# Fitting a nanobody to the edge of a receiver domain

The site on this bacterial response regulator receiver domain-containing protein posed a mixed chemical problem. Its N-terminal tail, a nearby loop and the end of a helix put oily side chains beside charged groups and exposed backbone. A binder had to cover the nonpolar surface without leaving polar atoms stripped of water and unpaired.

Target sequence: MVQAPTLLLIDDDADDQEIFSIALQNISTLIRFVISDNCKEALEKLTKDKMFKPDFIFLDLNMPGMSGSQCLAEIKKQKRLKHIPVIIYTTSSGQRDKEETKKLGANYFLTKPTDINKLITILKKILSGEEKFVEAQ

Starting nanobody: QVQLVESGGGVVQPGRSLRLSCAASGFTISNYTLGWYRQAPGKQRELVAYIIIPISITRYADSVKGRFTISRDNSKNTMYLQMNSLKPEDTAVYYCARIDDDWNNPDYWGQGTQVTVSS

The predicted pose of the binder on its target:
Amino acid sequence: MVQAPTLLLIDDDADDQEIFSIALQNISTLIRFVISDNCKEALEKLTKDKMFKPDFIFLDLNMPGMSGSQCLAEIKKQKRLKHIPVIIYTTSSGQRDKEETKKLGANYFLTKPTDINKLITILKKILSGEEKFVEAQ
Amino acid sequence: QVQLVESGGGVVQPGRSLRLSCAASGFTISNYTLGWYRQAPGKQRELVAYIIIPISITRYADSVKGRFTISRDNSKNTMYLQMNSLKPEDTAVYYCARIDDDWNNPDYWGQGTQVTVSS
């Protein structure tokens, strides 16, 4: 059996969820796209179903309740999950957030673009493995 | 005028390697998902491997994982299947296909190339 690639987005903003969905569909309709509105829900999905192992996690930093940085730390604590690439996907562009999330184990930091074509271009690079964590400045 | 043409099949001993090619015409592969399927005698056609070319994601059936590698060369509009450590169970007609939204019903198929692994 051949499994579809799976992407999990953890983001509470419905507009950002929709924009991401449109960009992803432009890249491939065969990617399984899973949305969680908050980290607690995401962690429940990840831990309850051992067969649910996303190929990528995109994580917003600014969420009510458990913050994105706390969420990242919780994911990286778990042996089964810590190797899943986590991409920060947020409106923040601050150097402190980039440094903190890199130390916690994030694989890339993406400030949410305002242009969907730019998002599509960047997603192709991230998903193909062409982008590495960029030193912030 | 979409066409997919497989080549590289043959008769080999177990443990040997073959490389299949799938030359595409009538479309540019860089924006599509392509797959390799195979059909053994008396069996249904099964998906072996695919590549989502825009993002270079590859997936394999468990029976070939670690032995087969799918790749492509966009400049030649060609997809490949490197088949290492071949087993008699890999004997089949191999087809390349273009997949739109349903793994079970590709848009277009090649004519197939025979691979026979026998001692």

Every structure and binding effect here was computed by a predictive model, and none was measured. Residues are numbered sequentially along each chain, not by an antibody scheme. Each variant was built on, and compared with, the best design so far, called the reference.

## CDR2 between the target's tail and helix

The first variant was I52S+D100A. In the starting binder, I52 of CDR2 rested against target P5, and D100 of CDR3 made a backbone hydrogen bond to target T29. In the prediction, this mutant looked like a long step backward, and it was set aside. No reliable bound arrangement emerged. Serine may have offered too little nonpolar surface to the proline, but the effects of the two edits could not be separated.

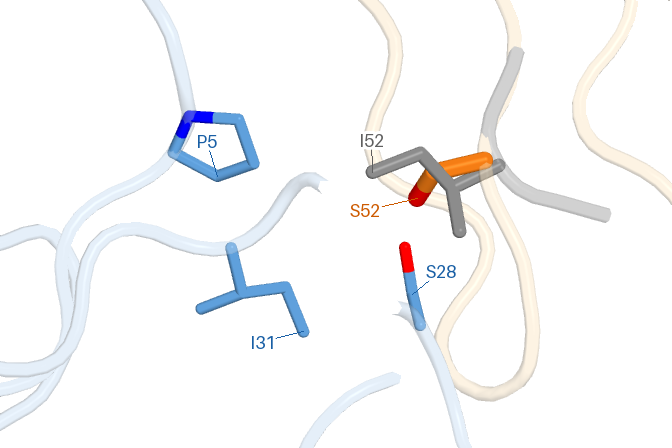
I52S laid onto the earlier design's pose near target P5, S28 and I31, with the old side chain gray, the new one orange and target residues blue. Each close-up shows one of several predicted models, with close polar atoms joined by dashes; the discussion ignores those that don't recur across predictions.

I55F put an aromatic ring in place of a side chain that touched target I27, I31, K124 and L127. With this edit in the sequence, predicted affinity was about unchanged, and the reference stayed. The ring kept target I31 and L127 and traded the others for F56. Binder P54 picked up target I27 and a backbone hydrogen bond with S128, while binder I57 left target P5. Gains and losses plausibly cancelled.

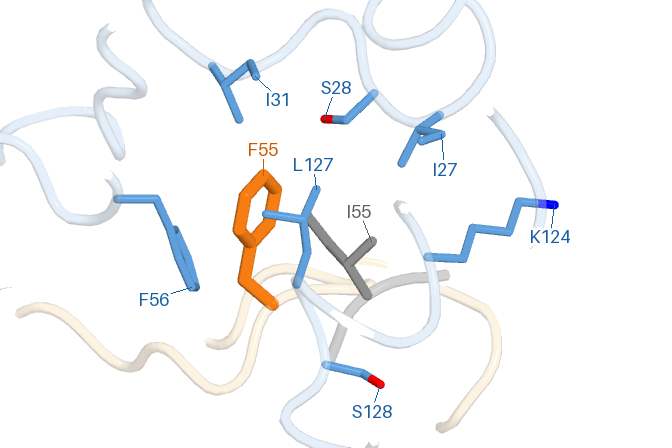
I55F among target I27, S28, I31, F56, K124, L127 and S128.

I57L moved the branch point of a side chain lying against target P5. Carrying it, the binder formed a stronger modelled interaction, and this variant became the reference. Leucine kept target P5 and also reached F56, while binder I55 shifted from target I27 to S128. Since the two side chains are isomers, shape was a likelier cause than size.

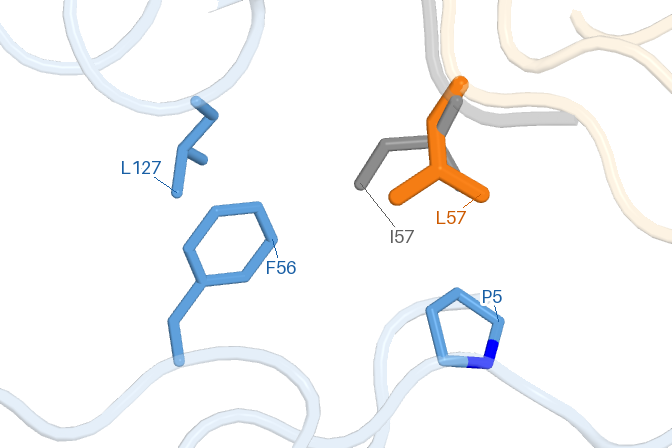
I57L beside target P5, F56 and L127.

T58K added a positive charge at a CDR2 position with no lasting target contact. The result was predicted to be a looser binder and was dropped. Lysine found no partner either, but contacts shifted elsewhere: binder I55 lost target K124, and CDR3 lost its hold on target T29 and A4. Threonine favors extended backbone, so it may have helped position its neighbors.

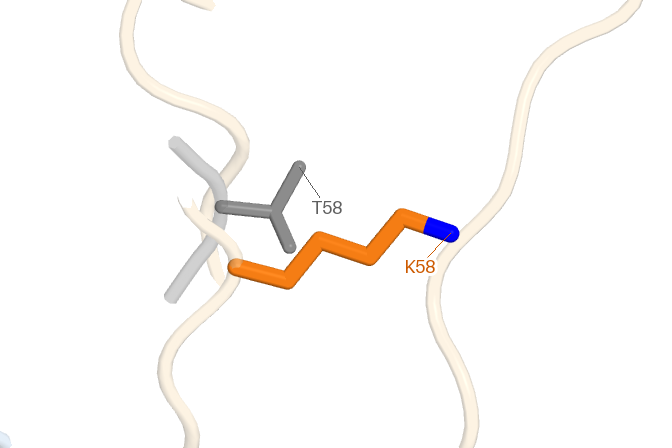
T58K, with no target residue close enough to be drawn.

Y50L removed a CDR2 tyrosine that lay against target V2 and P5 and hydrogen-bonded to the backbone of Q3. This form gripped the target less tightly in the model, so the reference kept tyrosine. Leucine made no consistent contact with the target. Shorter and lacking a hydroxyl, it apparently could neither cover the tail nor bond to it.

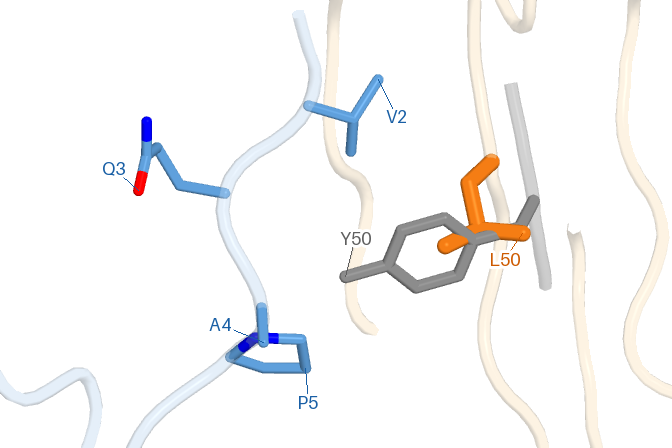
Y50L near target V2, Q3, A4 and P5.

Y50L+I52F paired that edit with a larger side chain at binder position 52, where isoleucine then touched target P5 and S28. The computed verdict was a probable improvement, and both edits entered the reference. L50 only grazed target V2, but F52 spanned target P5 and L30, and binder I55 gained target P5 and I31. Because Y50L alone had hurt on the same background, the gain pointed to phenylalanine, whose ring probably filled the space between tail and loop. F52 was not tested alongside Y50.

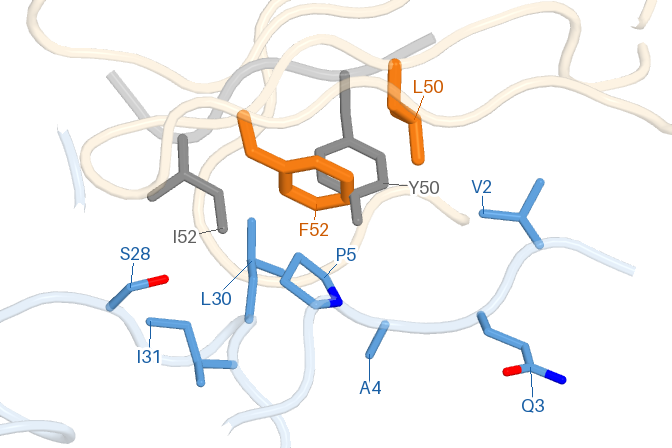
Y50L+I52F with target V2, Q3, A4, P5, S28, L30 and I31.

## The flanks of CDR2 and the neighboring loops

P54D+R59F altered two CDR2 residues. Binder P54 touched target I27 and shared a backbone hydrogen bond with S128. Binder R59 lay along target V2, bonded to the backbone of Q3 and formed a salt bridge with target D55. Frankly, the modelled mutant looked far worse, and it was discarded. It could not be placed on the target with confidence. Losing the salt bridge or the proline's rigidity could each have contributed.

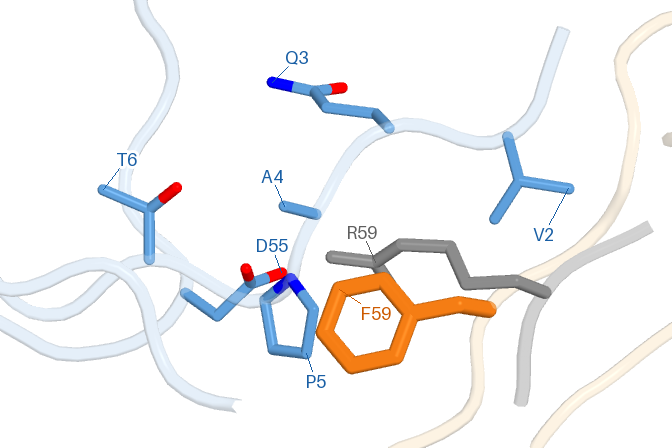
R59F near target V2, Q3, A4, P5, T6 and D55.

W103Y shrank the CDR3 aromatic that covered target A4 and L30. Once tyrosine was in the sequence, expected affinity was much lower, and tryptophan stayed. With no dependable complex to inspect, the reason remained an inference: the broad indole may have bridged tail and loop in a way that a smaller phenol could not.

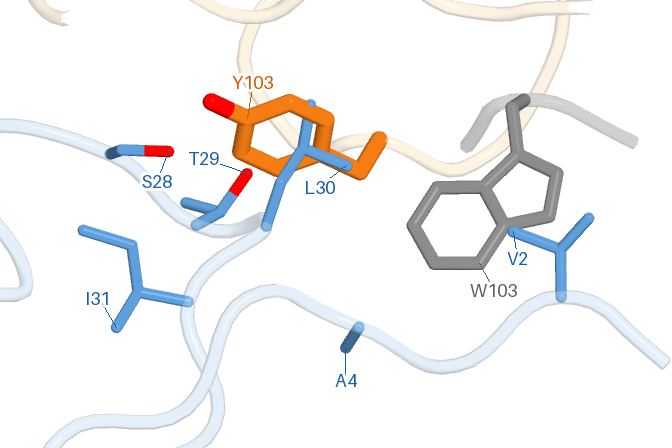
W103Y laid onto the earlier design's pose, with target V2, A4, S28, T29, L30 and I31.

L50M+D101S changed binder L50, which grazed target V2, and D101 of CDR3, which brushed target T29 and L30. Carrying both edits, the binder formed a far weaker predicted interaction, and neither was kept. The new side chains made the same faint contacts. Binder I55 lost target L127, while binder S56 gained a hydrogen bond to the backbone of target S128. These small shifts did not explain so large a drop or show which edit caused it.

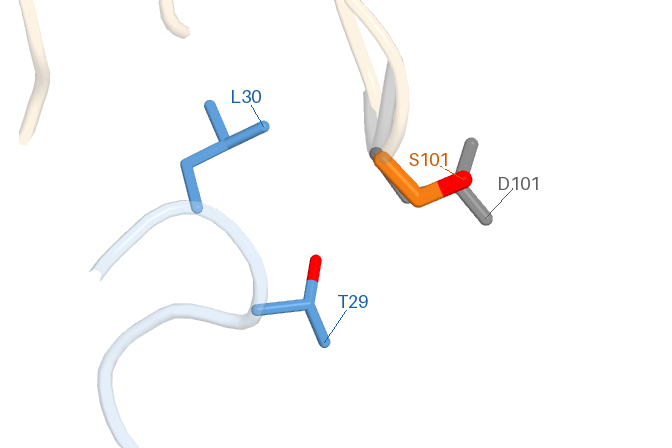
D101S beside target T29 and L30.

D101F changed only the aspartate, at its glancing contact with target T29 and L30. The resulting nanobody was computed to be a much looser binder, leaving the reference unchanged. No trustworthy binding geometry was found. Both variants lacking this aspartate had fared badly, which suggested that it supported the shape of CDR3, although the contacts did not establish this.

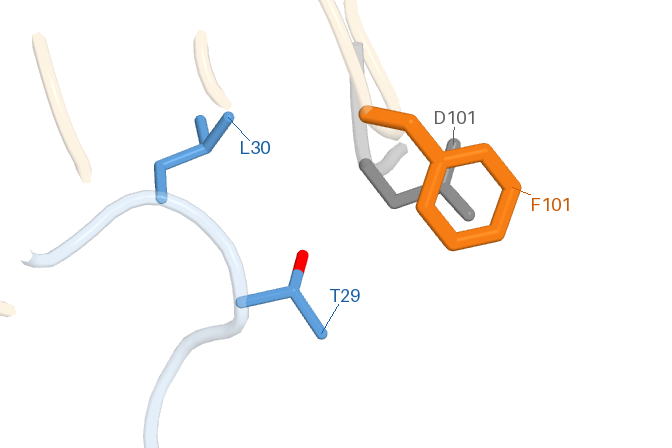
D101F beside target T29 and L30.

N31D placed a negative charge in CDR1, where the binder's asparagine had no persistent target contact. This form was predicted to grip about as tightly as the reference and was not adopted. Aspartate likewise stayed clear of the target, and other contacts held. A similarly sized residue outside the interface presumably had little to disturb.

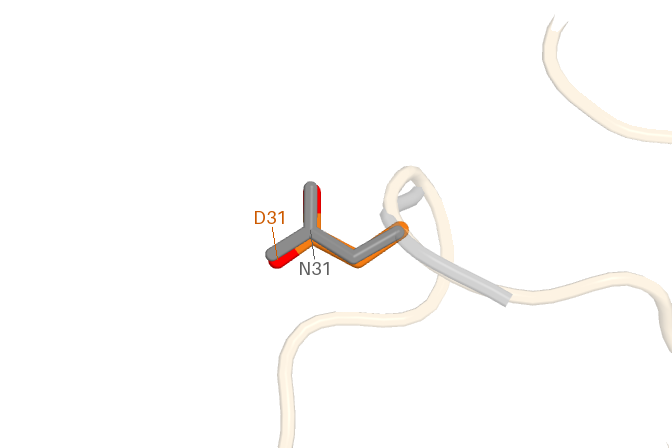
N31D, with no target residue near enough to be drawn.

## Along the CDR2 loop and its adjoining strand

R59K kept the charge of the arginine that engaged target V2, the Q3 backbone and D55. The prediction was a probable impairment, and arginine remained. Lysine preserved the V2 contact and the salt bridge but lost the hydrogen bond to target Q3. Its compact amine seemed less able than arginine's broad guanidinium to serve a carboxylate and the backbone at once.

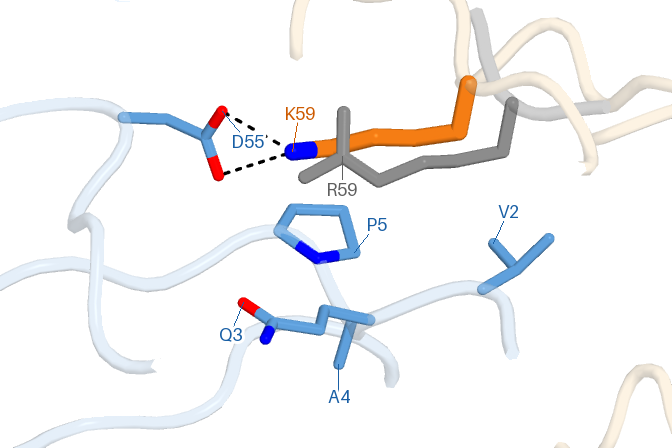
R59K with target V2, Q3, A4, P5 and D55.

I55Q introduced an amide where the binder's isoleucine nestled among target P5, I31, F56 and L127. In the model, this mutant looked like a step backward, and it was left behind. Of those partners, glutamine retained only F56, and binder S56 lost its backbone hydrogen bond with target L127. Since phenylalanine had been tolerated earlier, the patch appeared to care more about nonpolar character than exact shape.

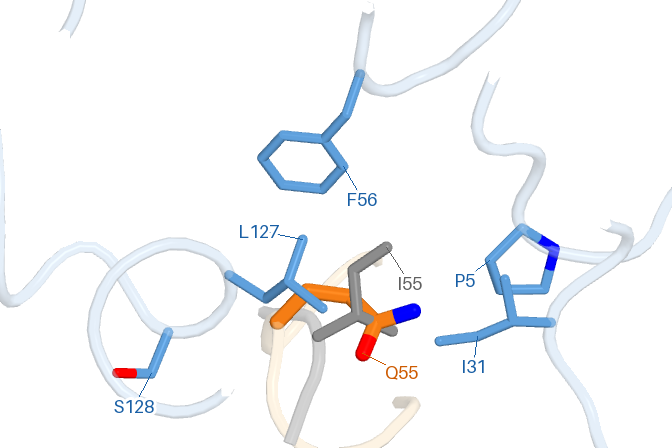
I55Q among target P5, I31, F56, L127 and S128.

L57V shortened the leucine that by then touched target P5 and D55. With valine in the sequence, computed affinity was higher, and the variant became the reference. Valine kept both partners, and binder R59 gained a hydrogen bond to the backbone of target A4, perhaps because it had more room to settle. Leucine had earlier beaten isoleucine on a different background, so local fit seemed a better explanation than any simple rule about branching.

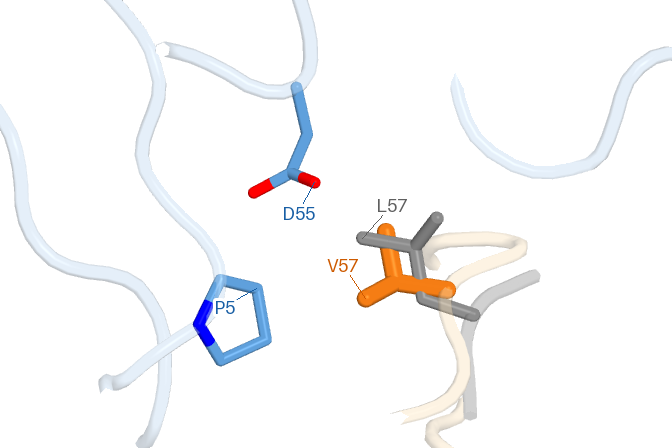
L57V beside target P5 and D55.

S56G removed the side chain of a binder serine that touched target S128 and paired its backbone with that of target L127. The glycine form gripped far less tightly in the prediction and was rejected. It only skimmed target L127, without the hydrogen bond. Glycine has the backbone atoms needed for that bond, so its greater flexibility probably let the loop slip out of alignment.

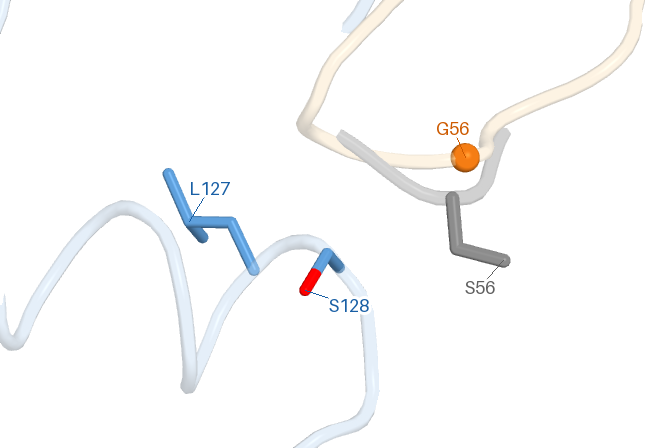
S56G beside target L127 and S128.

L34W+F52I enlarged a CDR1 residue with no stable target contact and restored isoleucine where binder F52 spanned target P5 and L30. The modelled outcome was a probable impairment, and the reference stood. W34 made no lasting contact, and I52 still reached both partners. However, binder I55 lost target P5 and F56, and binder S56 lost its bond to target L127. This agreed with a preference for phenylalanine, but the bulky tryptophan could also have displaced the loops.

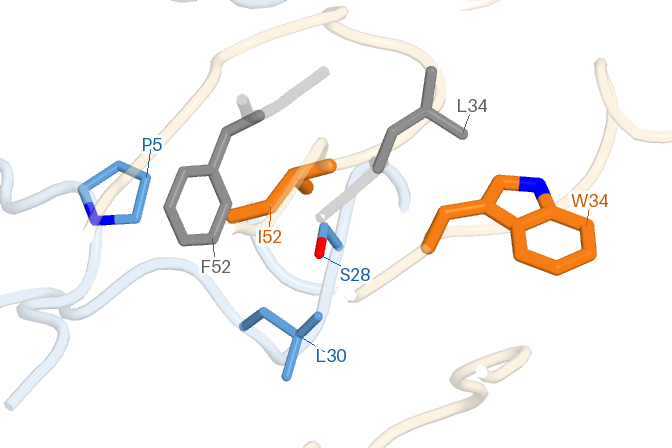
L34W+F52I with target P5, S28 and L30.

R59Y replaced the arginine that now touched target V2, bonded to the backbone of Q3 and A4, and paired with target D55. The mutant looked like a major setback for predicted binding and was not retained. The model settled on no convincing complex. A rigid, neutral phenol presumably could not reproduce arginine's network of polar contacts.

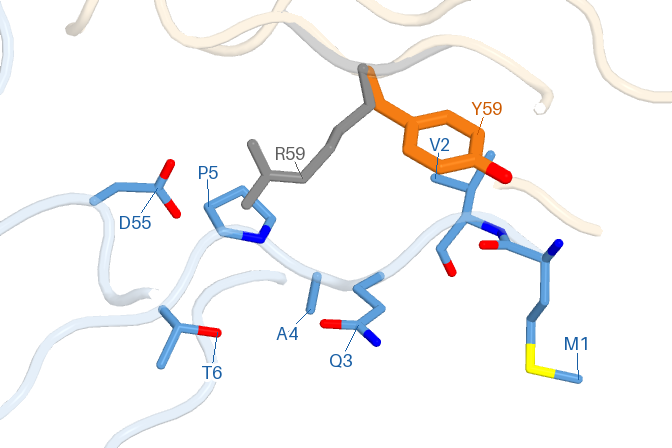
R59Y laid onto the earlier design's pose, with target M1, V2, Q3, A4, P5, T6 and D55.

R59Q put a flexible, neutral amide in place of the same arginine, between the target's tail and its D55. With this edit, expected affinity was much lower, and the reference was kept. Glutamine still touched target V2 and bonded to the Q3 backbone, but the A4 bond and the salt bridge were gone. Given the milder loss with lysine, positive charge seemed especially important here.

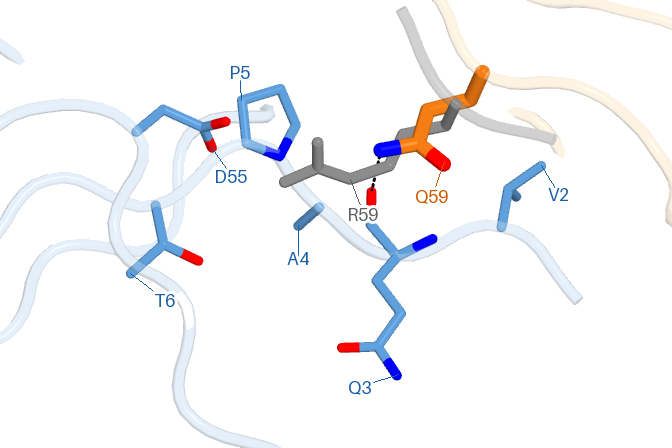
R59Q with target V2, Q3, A4, P5, T6 and D55.

## The whole interface

The best design carried Y50L+I52F+I57V, with position 57 reached by way of leucine. It was predicted to bind far better than the start, through a confidently modelled interface.

Final sequence: QVQLVESGGGVVQPGRSLRLSCAASGFTISNYTLGWYRQAPGKQRELVALIFIPISVTRYADSVKGRFTISRDNSKNTMYLQMNSLKPEDTAVYYCARIDDDWNNPDYWGQGTQVTVSS

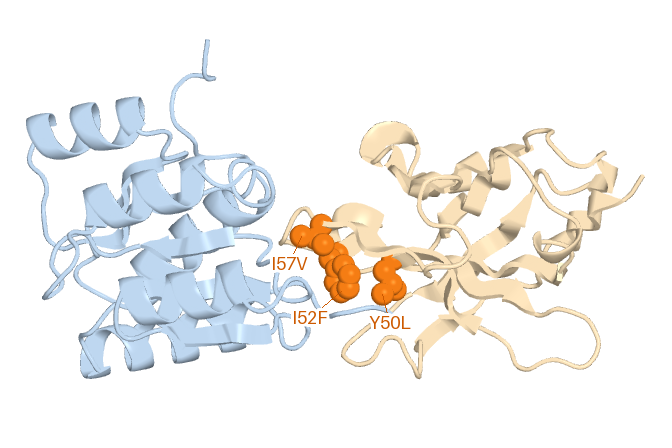
The final complex, with the target pale blue, the binder pale orange and side chains that differ from the start as orange spheres.

The predictions favored an interface carried mainly by CDR2, with large aromatics at binder F52 and, in CDR3, W103 linking the target's tail to its L30. They preferred a hydrophobic residue at binder position 55, facing target P5, I31, F56 and L127, and a compact valine at binder position 57. Binder T33, L47 and P54 added contacts with target L30, V2 and I27, respectively, but were never tested individually. Leucine at binder position 50 came out ahead only together with F52.

For the polar groups, the predictions favored binder S56, pairing with the backbone of target L127, and binder R59, joining the tail's backbone to target D55. In the binder, they argued against a polar side chain at 55, glycine at 56, lysine at 58, a smaller ring at 103, replacement of D101, and a neutral residue at 59.